# Changes to an antibody Fv designed against Flexivirga ThiS

Target, thiamine biosynthesis protein ThiS from Flexivirga: MHEVTVRYWAAAQAAAGTHEERLTAADLGQLRDAALHAHPGLESVLRMSSFLLDGRRVDGSAALPADSIVEVLPPFAGG

Starting Fv, with heavy (H:) and light (L:) chains each numbered sequentially: VH: QVQLQQPGAELVKPGASVKLSCKASGYNFLQSWIHWVKQRPGHGLEWIGEIFPLFDTINYNEKIQKKATLTADKSSSTAFMQLSSLTSEDSAVYYCARGEGTAGMDVWGAGTTVTVSS VL: DILLTQSPAILSVSPGERVSFSCRASQSVSDLLHWYQQRTNGSPRLLIKYVSESVSGIPSRFSGSGSGTDFTLSINSVESEDIANYYCQQDESIPETFGSGTKLEIK

A model of the two together, with the target as the first chain:
């Protein structure tokens, strides 16, 4: 199991209560589960978010290399 | 109000390039996706690609012969698509559209009609 | 790539009728399926997001349903202003894809 850095933006940052943390996950599915476990308030936000792996958009099957950075990009609520 | 402004038309010669603009206003340009969509006359919608301006993250439709280069200028809140090596098959309306998260494309430009004529 | 197949290609109905548009995905798109309207000479307009979620400014006669691979857009009482092409779109997988479209005609 690898550790990765997760960065939360906008509504995800608010729901997680932090901008950045390290989580153990080998793929994006495990990352979603770990983030939700640590921050139950992320449930709806994670479902609506797009995800970047080291600056590249990925889908739910993506493998996560150790020490990679995942950005959580939810809908931006603002005008 | 949220807007995406596109020029209405571009007339170009085969083999040339054109750079299409999409000026955003009324929202946080940096933290939303800008999508580009092609529509040939009498055809459906074809996704070209997307850019997330904060990180300059770009994804292209790999199925389509790469004709497009996407960029964003943060200071002017403007996204660009350059189309290169133009042929008559590139004659189409090109839309830009805003996408937030995975919530679909909720704001569309009026589209730029590109005509490639010999 | 996820192929979205819309059927039929053309729907022809009378004013006031209920109409349904079908979208079938080649693999699951979970709930990341959205619907758009495009009137002649107009830009696409988002009608329904996340299968069934309403969009601000869209008349309540539009609704969506479905899950997984089979999705439906419905208009419960068609009006003349609904003459347009209708597209589904998925955001589950890159590249994002649109359906082939269904044209709505009013008899």
């Amino acid at each position: 199991m690898h550790e990765v850095t997760v960065r939360y933006w906008a509504a995800a940052q608010a729901a997680a209560g932090t901008h950045e943390e390290r989580l153990t996950a080998a793929d994006l599915g495990q990352l979603r589960d770990a983030a939700l476990h640590a921050h139950p308030g992320l449930e709806s936000v994670l479902r609506m978010s797009s995800f970047l792996l080291d600056g590249r958009r990925v889908d739910g099957s993506a493998a996560l290399p150790a020490d990679s950075i995942v950005e959580v990009l939810p809908p931006f609520a603002g005008g | 109000q949220v807007q995406l402004q596109q020029p209405g038309a571009e007339l170009v010669k085969p083999g040339a390039s054109v750079k299409l603009s999409c000026k955003a206003s009324g929202y946080n340009f940096l933290q939303s996706w800008i999508h580009w969509v092609k529509q040939r006359p009498g055809h459906g919608l074809e996704w070209i690609g997307e850019i997330f301006p904060l990180f300059d993250t770009i994804n292209y439709n790999e199925k389509i012969q790469k004709k497009a280069t996407l960029t964003a200028d943060k200071s002017s809140s403007t996204a660009f698509m350059q189309l290169s090596s133009l042929t008559s098959e590139d004659s189409a309306v090109y839309y830009c559209a805003r996408g937030e998260g995975t919530a679909g494309m909720d704001v569309w430009g009026a589209g730029t009609t590109v005509t490639v004529s010999s | 790539d996820i192929l979205l197949t819309q059927s039929p290609a053309i729907l022809s109905v009378s004013p006031g009728e209920r109409v349904s548009f079908s979208c079938r995905a080649s693999q699951s798109v979970s709930d990341l399926l959205h619907w758009y309207q495009q009137r002649t000479n107009g830009s696409p307009r988002l009608l329904i997001k996340y299968v069934s979620e309403s969009v601000s400014g869209i008349p309540s006669r539009f609704s969506g349903s479905g899950s997984g691979t089979d999705f439906t857009l419905s208009i419960n009482s068609v009006e003349s202003e609904d003459i347009a092409n209708y597209y589904c779109q998925q955001d589950e997988s890159i590249p994002e894809t649109f359906g082939s479209g269904t044209k709505l005609e009013i008899k």

All structures and binding outcomes were computational predictions, not measurements.

## 1. Candidate H:p.Ala103Leu

The change H:p.Ala103Leu was made in CDR-H3, and predicted binding improved over the starting design. Alanine had made no consistent contact, whereas leucine rested against Met48 and Pro75 (target residues carry no prefix). The longer side chain probably reached a nonpolar patch, outweighing the lost contact between H:Thr57 and Arg56. This candidate became the current lead.

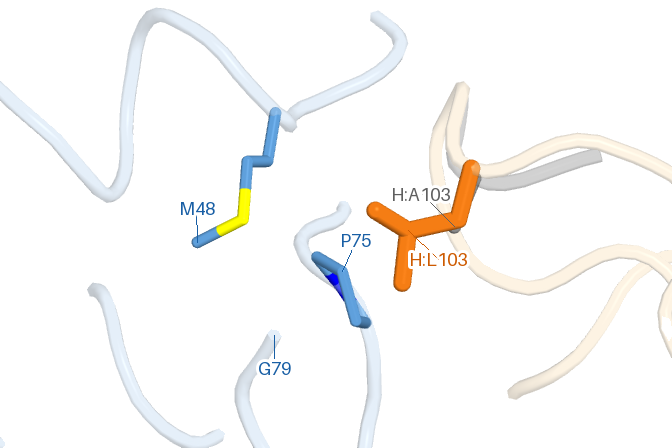
H:p.Ala103Leu is shown with the old side chain in gray, the new one in orange, and target Met48, Pro75 and Gly79 in blue. The close-ups each come from a single predicted structure, whose polar contacts are dashed; the discussion ignores those that don't recur across predictions.

## 2. Candidate H:p.Gln31Phe

The affinity prediction for H:p.Gln31Phe, in CDR-H1, was an improvement over the current lead. Phenylalanine kept glutamine's contact with Phe76 and added Trp9, suggesting that a ring suited these aromatic neighbors. Elsewhere, H:Phe55 gained contact with Leu73 and H:Thr57 lost contact with Leu52. The change was kept.

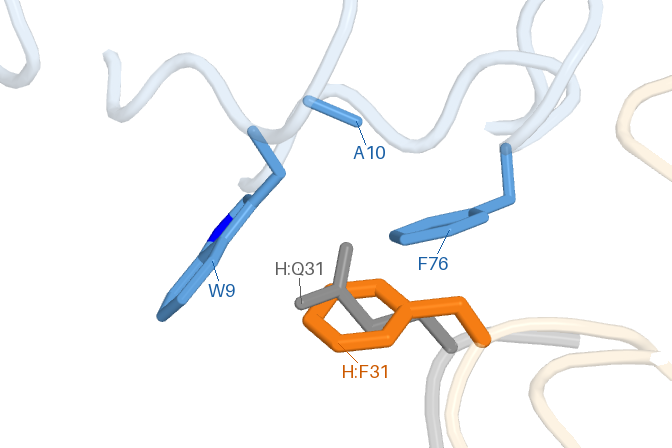
H:p.Gln31Phe is shown beside target Trp9, Ala10 and Phe76.

## 3. Candidate H:p.Glu100Met

Predicted affinity after H:p.Glu100Met stood below that of the current lead. This CDR-H3 glutamate had lain against Pro75, and methionine touched both Pro75 and Phe76. The contacts did not explain the decline, and glutamate was retained.

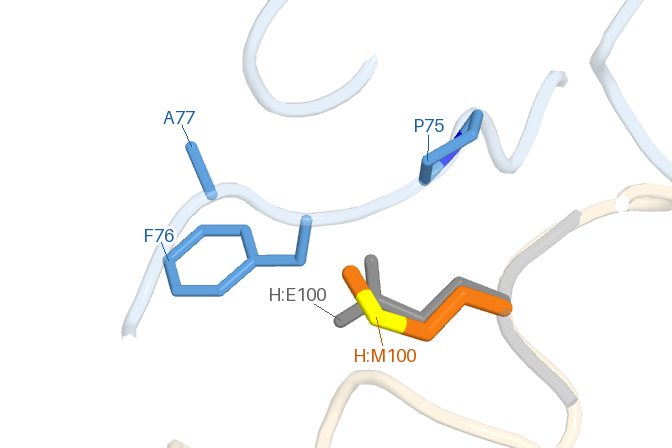
H:p.Glu100Met is shown near target Pro75, Phe76 and Ala77.

## 4. Candidate L:p.Tyr50Trp with L:p.Glu96Lys

For modelled binding, combining L:p.Tyr50Trp with L:p.Glu96Lys was strongly detrimental. In CDR-L2, tryptophan preserved tyrosine's contacts with Arg47 and Met48. In CDR-L3, lysine replaced a salt bridge to Arg57 with a nearby like charge. The salt bridge from L:Glu53 to Arg47 and the contact of H:Phe55 with Leu73 also disappeared. Repulsion was a plausible cause, but neither change was tested alone. Both were discarded.

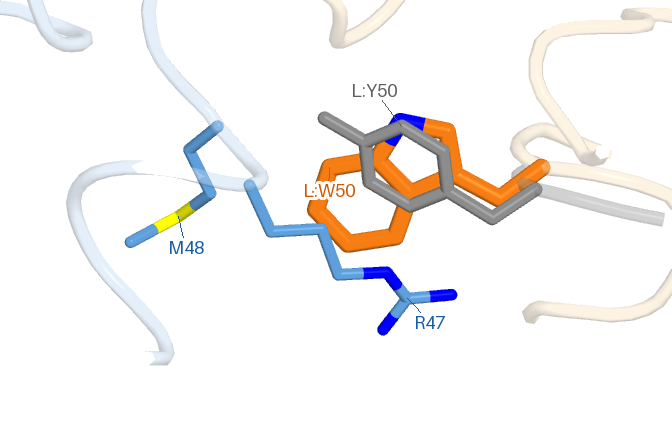
L:p.Tyr50Trp is shown with target Arg47 and Met48.

## 5. Candidate H:p.Phe55Thr

The candidate carrying H:p.Phe55Thr was predicted to bind far more loosely than the current lead. The CDR-H2 phenylalanine had nestled against Trp9, Leu52 and Leu73 on the target's strands. With threonine, the complex could not be modelled reliably, perhaps because a small polar residue could not cover that hydrophobic surface. Phenylalanine stayed.

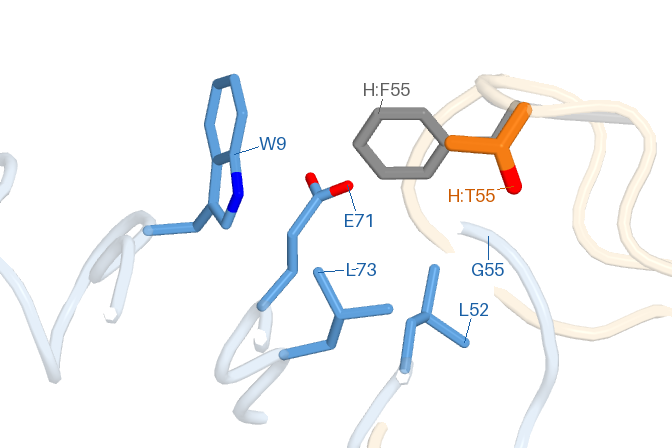
H:p.Phe55Thr is shown among target Trp9, Leu52, Glu71 and Leu73.

## 6. Candidate H:p.Asn59Trp

The change H:p.Asn59Trp was made in CDR-H2, and predicted binding declined. Asparagine had only grazed Arg57, while tryptophan hydrogen-bonded to its backbone. H:Glu100 gained contact with Phe76, but H:Phe55 lost Leu73 and L:Tyr50 lost Arg47. The bulky ring may have unsettled packing elsewhere, and it was not kept.

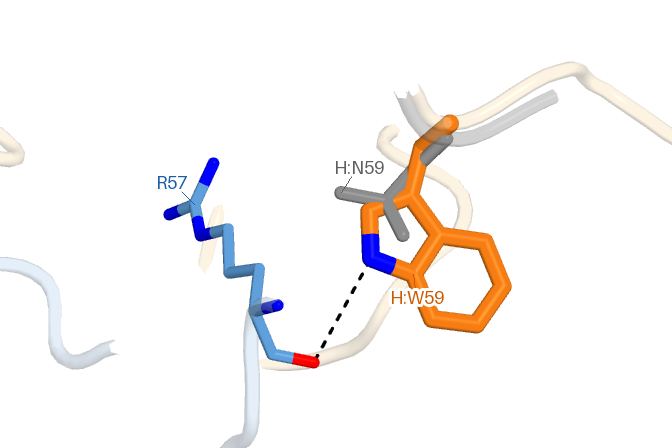
H:p.Asn59Trp is shown next to target Arg57.

## 7. Candidate H:p.Glu100Trp

The affinity prediction for H:p.Glu100Trp was a steep decline from the current lead. Glutamate had contacted Pro75, but no dependable binding geometry emerged with tryptophan. Together with the methionine result, this suggested that the position tolerated hydrophobic replacements poorly. The change was dropped.

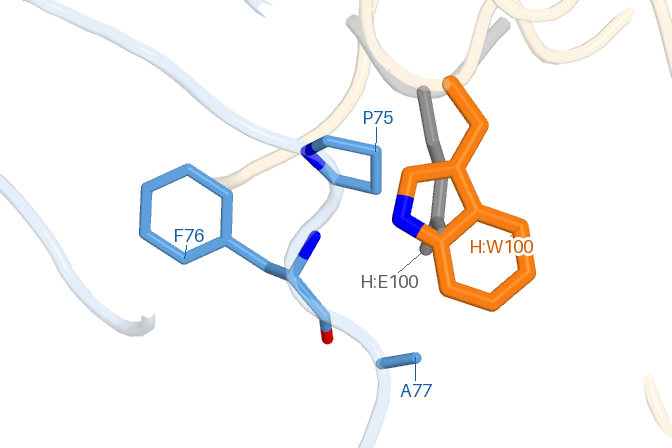
H:p.Glu100Trp is shown with target Pro75, Phe76 and Ala77.

## 8. Candidate H:p.Thr57Ser

Computed affinity after H:p.Thr57Ser stood above that of the current lead. Serine preserved this CDR-H2 position's hydrogen bond to the Gly55 backbone and added contact with Leu52. Removing threonine's methyl group while keeping the hydroxyl may have allowed a closer fit. The change was carried forward.

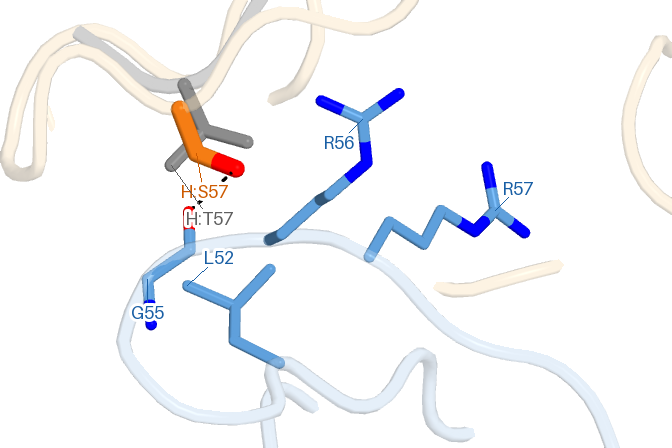
H:p.Thr57Ser is shown near target Leu52, Gly55, Arg56 and Arg57.

## 9. Candidate H:p.Phe55Ala

For predicted binding, H:p.Phe55Ala was highly detrimental. Phenylalanine had covered Trp9, Leu52 and Glu71 in the current lead, whereas alanine scarcely reached Leu52. H:Trp33 also lost its packing against Ser50. As with threonine, the side chain appeared too small to replace the ring, and it was rejected.

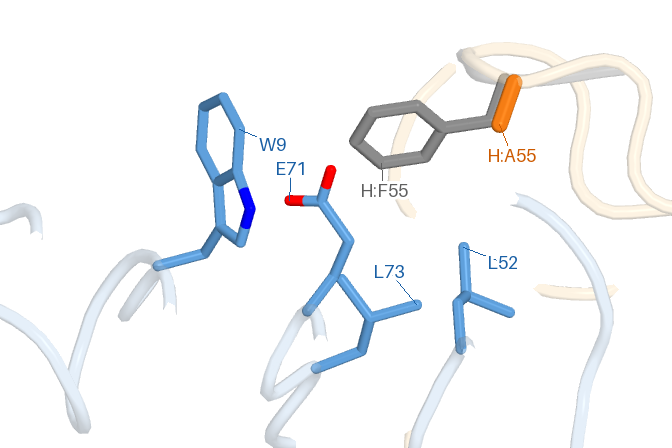
H:p.Phe55Ala is shown beside target Trp9, Leu52, Glu71 and Leu73.

## 10. Candidate H:p.Gly101Asn

With H:p.Gly101Asn in CDR-H3, the Fv was expected to bind much more loosely than the current lead. Glycine had lightly brushed Met48, Ser50, Leu73, Pro74 and Pro75. Asparagine pressed against Ser49 and Ser50 and hydrogen-bonded to Ser50 and the backbones of Met48, Leu73 and Pro74.

However, H:Thr102 lost its main-chain hydrogen bond with Met48, H:Glu100 lost Pro75, and H:Phe55 lost Glu71. A side chain in this confined space probably displaced the loop, costing more than the new bonds returned. Glycine was retained.

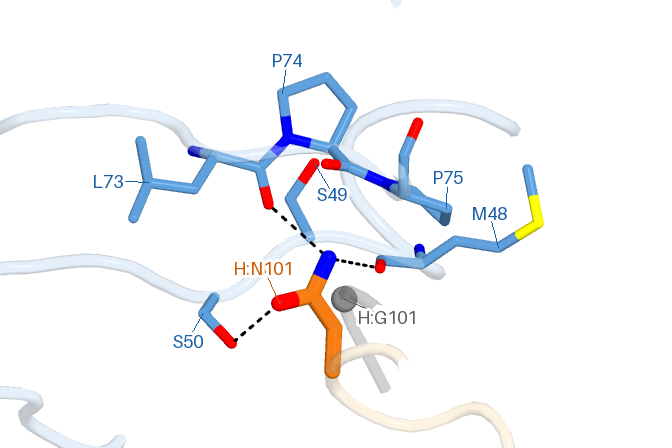
H:p.Gly101Asn is shown among target Met48, Ser49, Ser50, Leu73, Pro74 and Pro75.

## 11. Candidate L:p.Leu32Tyr

The change L:p.Leu32Tyr was introduced in CDR-L1, and modelled binding improved. Leucine had made only marginal contact with Arg47, while tyrosine hydrogen-bonded to its backbone. Greater reach and a terminal hydroxyl probably accounted for the gain. Tyrosine joined the current lead.

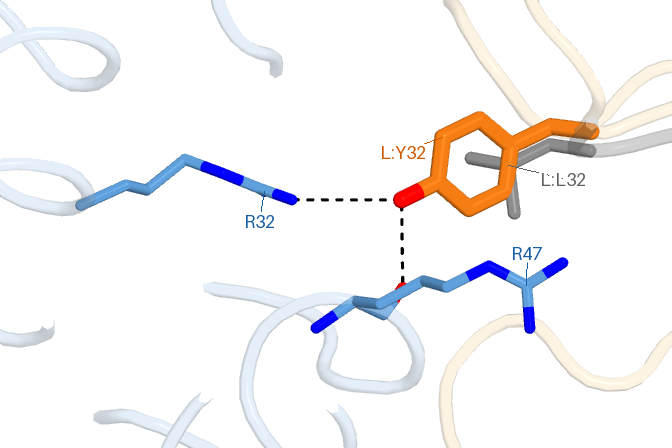
L:p.Leu32Tyr is shown with target Arg32 and Arg47.

## 12. Candidate H:p.Trp33Phe with L:p.Asp91Asn

The affinity prediction for H:p.Trp33Phe with L:p.Asp91Asn was an improvement over the current lead. In CDR-H1, phenylalanine still lay against Ser50 and Arg57 but lacked tryptophan's hydrogen bond to Ser50 and contact with Leu52. In CDR-L3, aspartate's salt bridge to Arg57 gave way to a glancing contact.

Hydrogen bonds appeared between H:Asn59 and the Arg57 backbone and between the H:Gly101 backbone and Ser50, while H:Ser57 lost Leu52 and H:Leu103 lost Met48. The interface may have resettled favorably, although neither change could be credited alone. Both were kept.

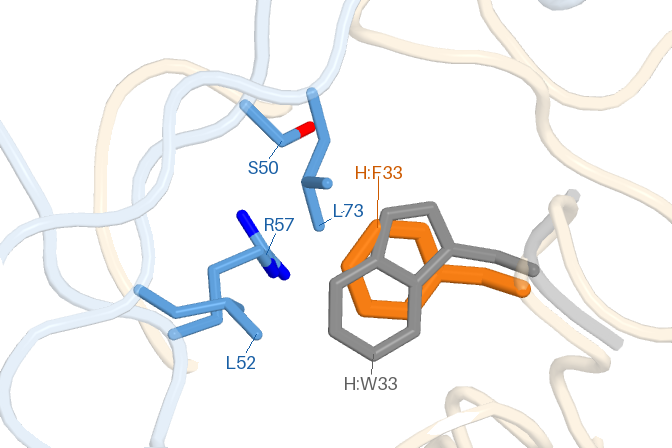
H:p.Trp33Phe is shown near target Ser50, Leu52, Arg57 and Leu73.

## 13. Candidate H:p.Phe33Glu

Predicted affinity after H:p.Phe33Glu fell below that of the current lead. Glutamate hydrogen-bonded to Ser50 but gave up the ring's packing against Ser50 and Arg57, and no salt bridge to that arginine appeared. Aromatic packing seemed more valuable here than a polar bond. Phenylalanine remained.

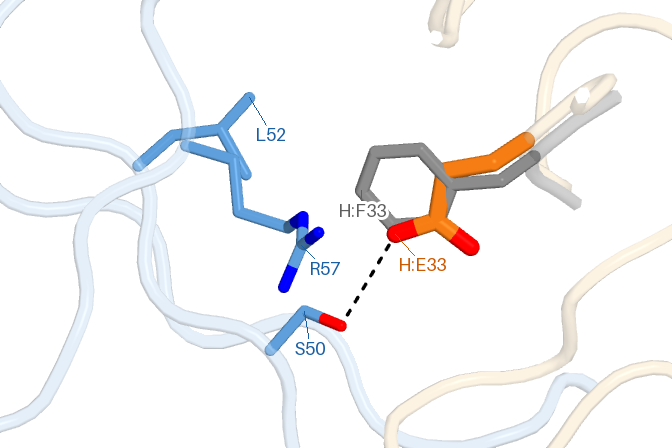
H:p.Phe33Glu is shown beside target Ser50, Leu52 and Arg57.

## 14. Candidate H:p.Leu103Met

For computed binding, H:p.Leu103Met was essentially neutral. Both side chains leaned on Pro75, suggesting that either nonpolar residue was long enough to serve. The current lead kept leucine.

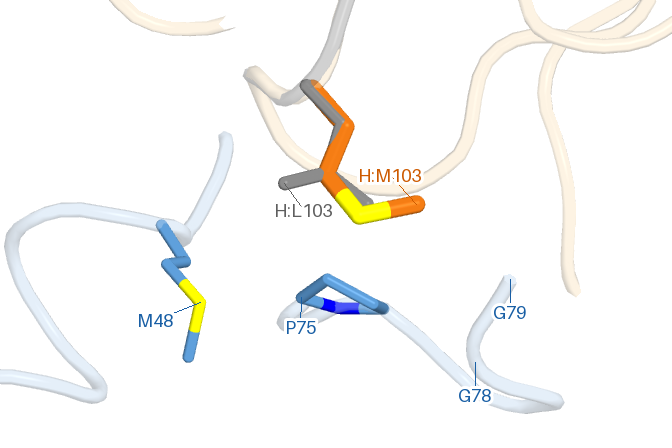
H:p.Leu103Met is shown with target Met48, Pro75, Gly78 and Gly79.

## 15. Candidate H:p.Thr102Tyr

The candidate carrying H:p.Thr102Tyr was predicted to bind far more weakly than the current lead. This CDR-H3 threonine had sat against Met48 and hydrogen-bonded to the Arg47 and Met48 backbones. Tyrosine kept only the bond between its own main chain and that of Met48. Although H:Leu103 regained Met48, H:Phe31 lost Trp9, H:Glu100 lost Pro75, and H:Gly101 lost its bond to Ser50. The large ring probably could not place its hydroxyl where threonine had, and the change was discarded.

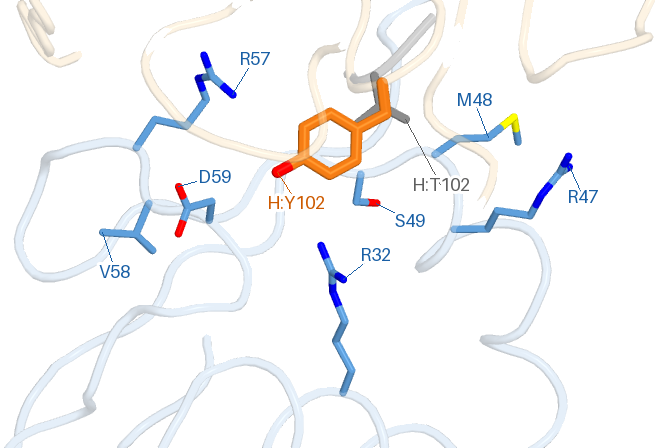
H:p.Thr102Tyr is shown among target Arg47, Met48, Ser49 and Arg57.

## 16. Candidate H:p.Asn28Pro

The change H:p.Asn28Pro was made in CDR-H1, and predicted binding stayed about the same. Both residues contacted Phe76, so that interaction apparently did not require asparagine's amide. The change was not adopted.

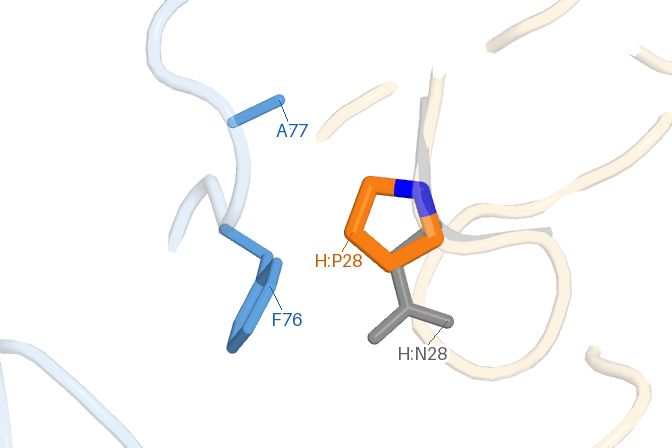
H:p.Asn28Pro is shown next to target Phe76 and Ala77.

## Final design and target preferences

Candidate 12 was the best overall, with predicted binding far better than at the start. It carried H:p.Gln31Phe, H:p.Trp33Phe, H:p.Thr57Ser, H:p.Ala103Leu, L:p.Leu32Tyr and L:p.Asp91Asn, and its interface was modelled with confidence.

Final Fv: VH: QVQLQQPGAELVKPGASVKLSCKASGYNFLFSFIHWVKQRPGHGLEWIGEIFPLFDSINYNEKIQKKATLTADKSSSTAFMQLSSLTSEDSAVYYCARGEGTLGMDVWGAGTTVTVSS VL: DILLTQSPAILSVSPGERVSFSCRASQSVSDYLHWYQQRTNGSPRLLIKYVSESVSGIPSRFSGSGSGTDFTLSINSVESEDIANYYCQQNESIPETFGSGTKLEIK

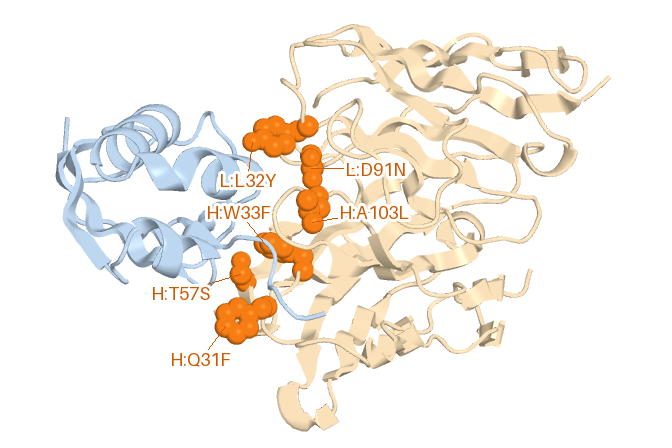
The final complex is shown with the target in pale blue, the binder in pale orange, and side chains differing from the start as orange spheres.

The predictions favored hydrophobic coverage of Trp9, Leu52, Leu73, Pro75 and Phe76, supplied by the rings of H:Phe31, H:Phe55 and the unvaried H:Phe52, and by leucine or methionine at H:103. They also favored a ring at H:33 against Ser50 and Arg57. Close to the target backbone, they preferred the compact H:Gly101 and the short hydroxyl side chains of H:Ser57 and H:Thr102, while the longer L:Tyr32 reached the backbone of Arg47. In the final model, H:Glu50 and L:Glu96 formed salt bridges with Arg57, as did L:Asp31 and L:Glu53 with Arg47, although the acid at L:91 was dispensable alongside H:Phe33.

The predictions disfavored small residues at H:55, glutamate at H:33, hydrophobic replacements for H:Glu100, added bulk at H:59, H:101 or H:102, and probably positive charge beside Arg57. Overall, they favored preserving the fit of CDR-H3 and the aromatic packing over adding hydrogen bonds at their expense.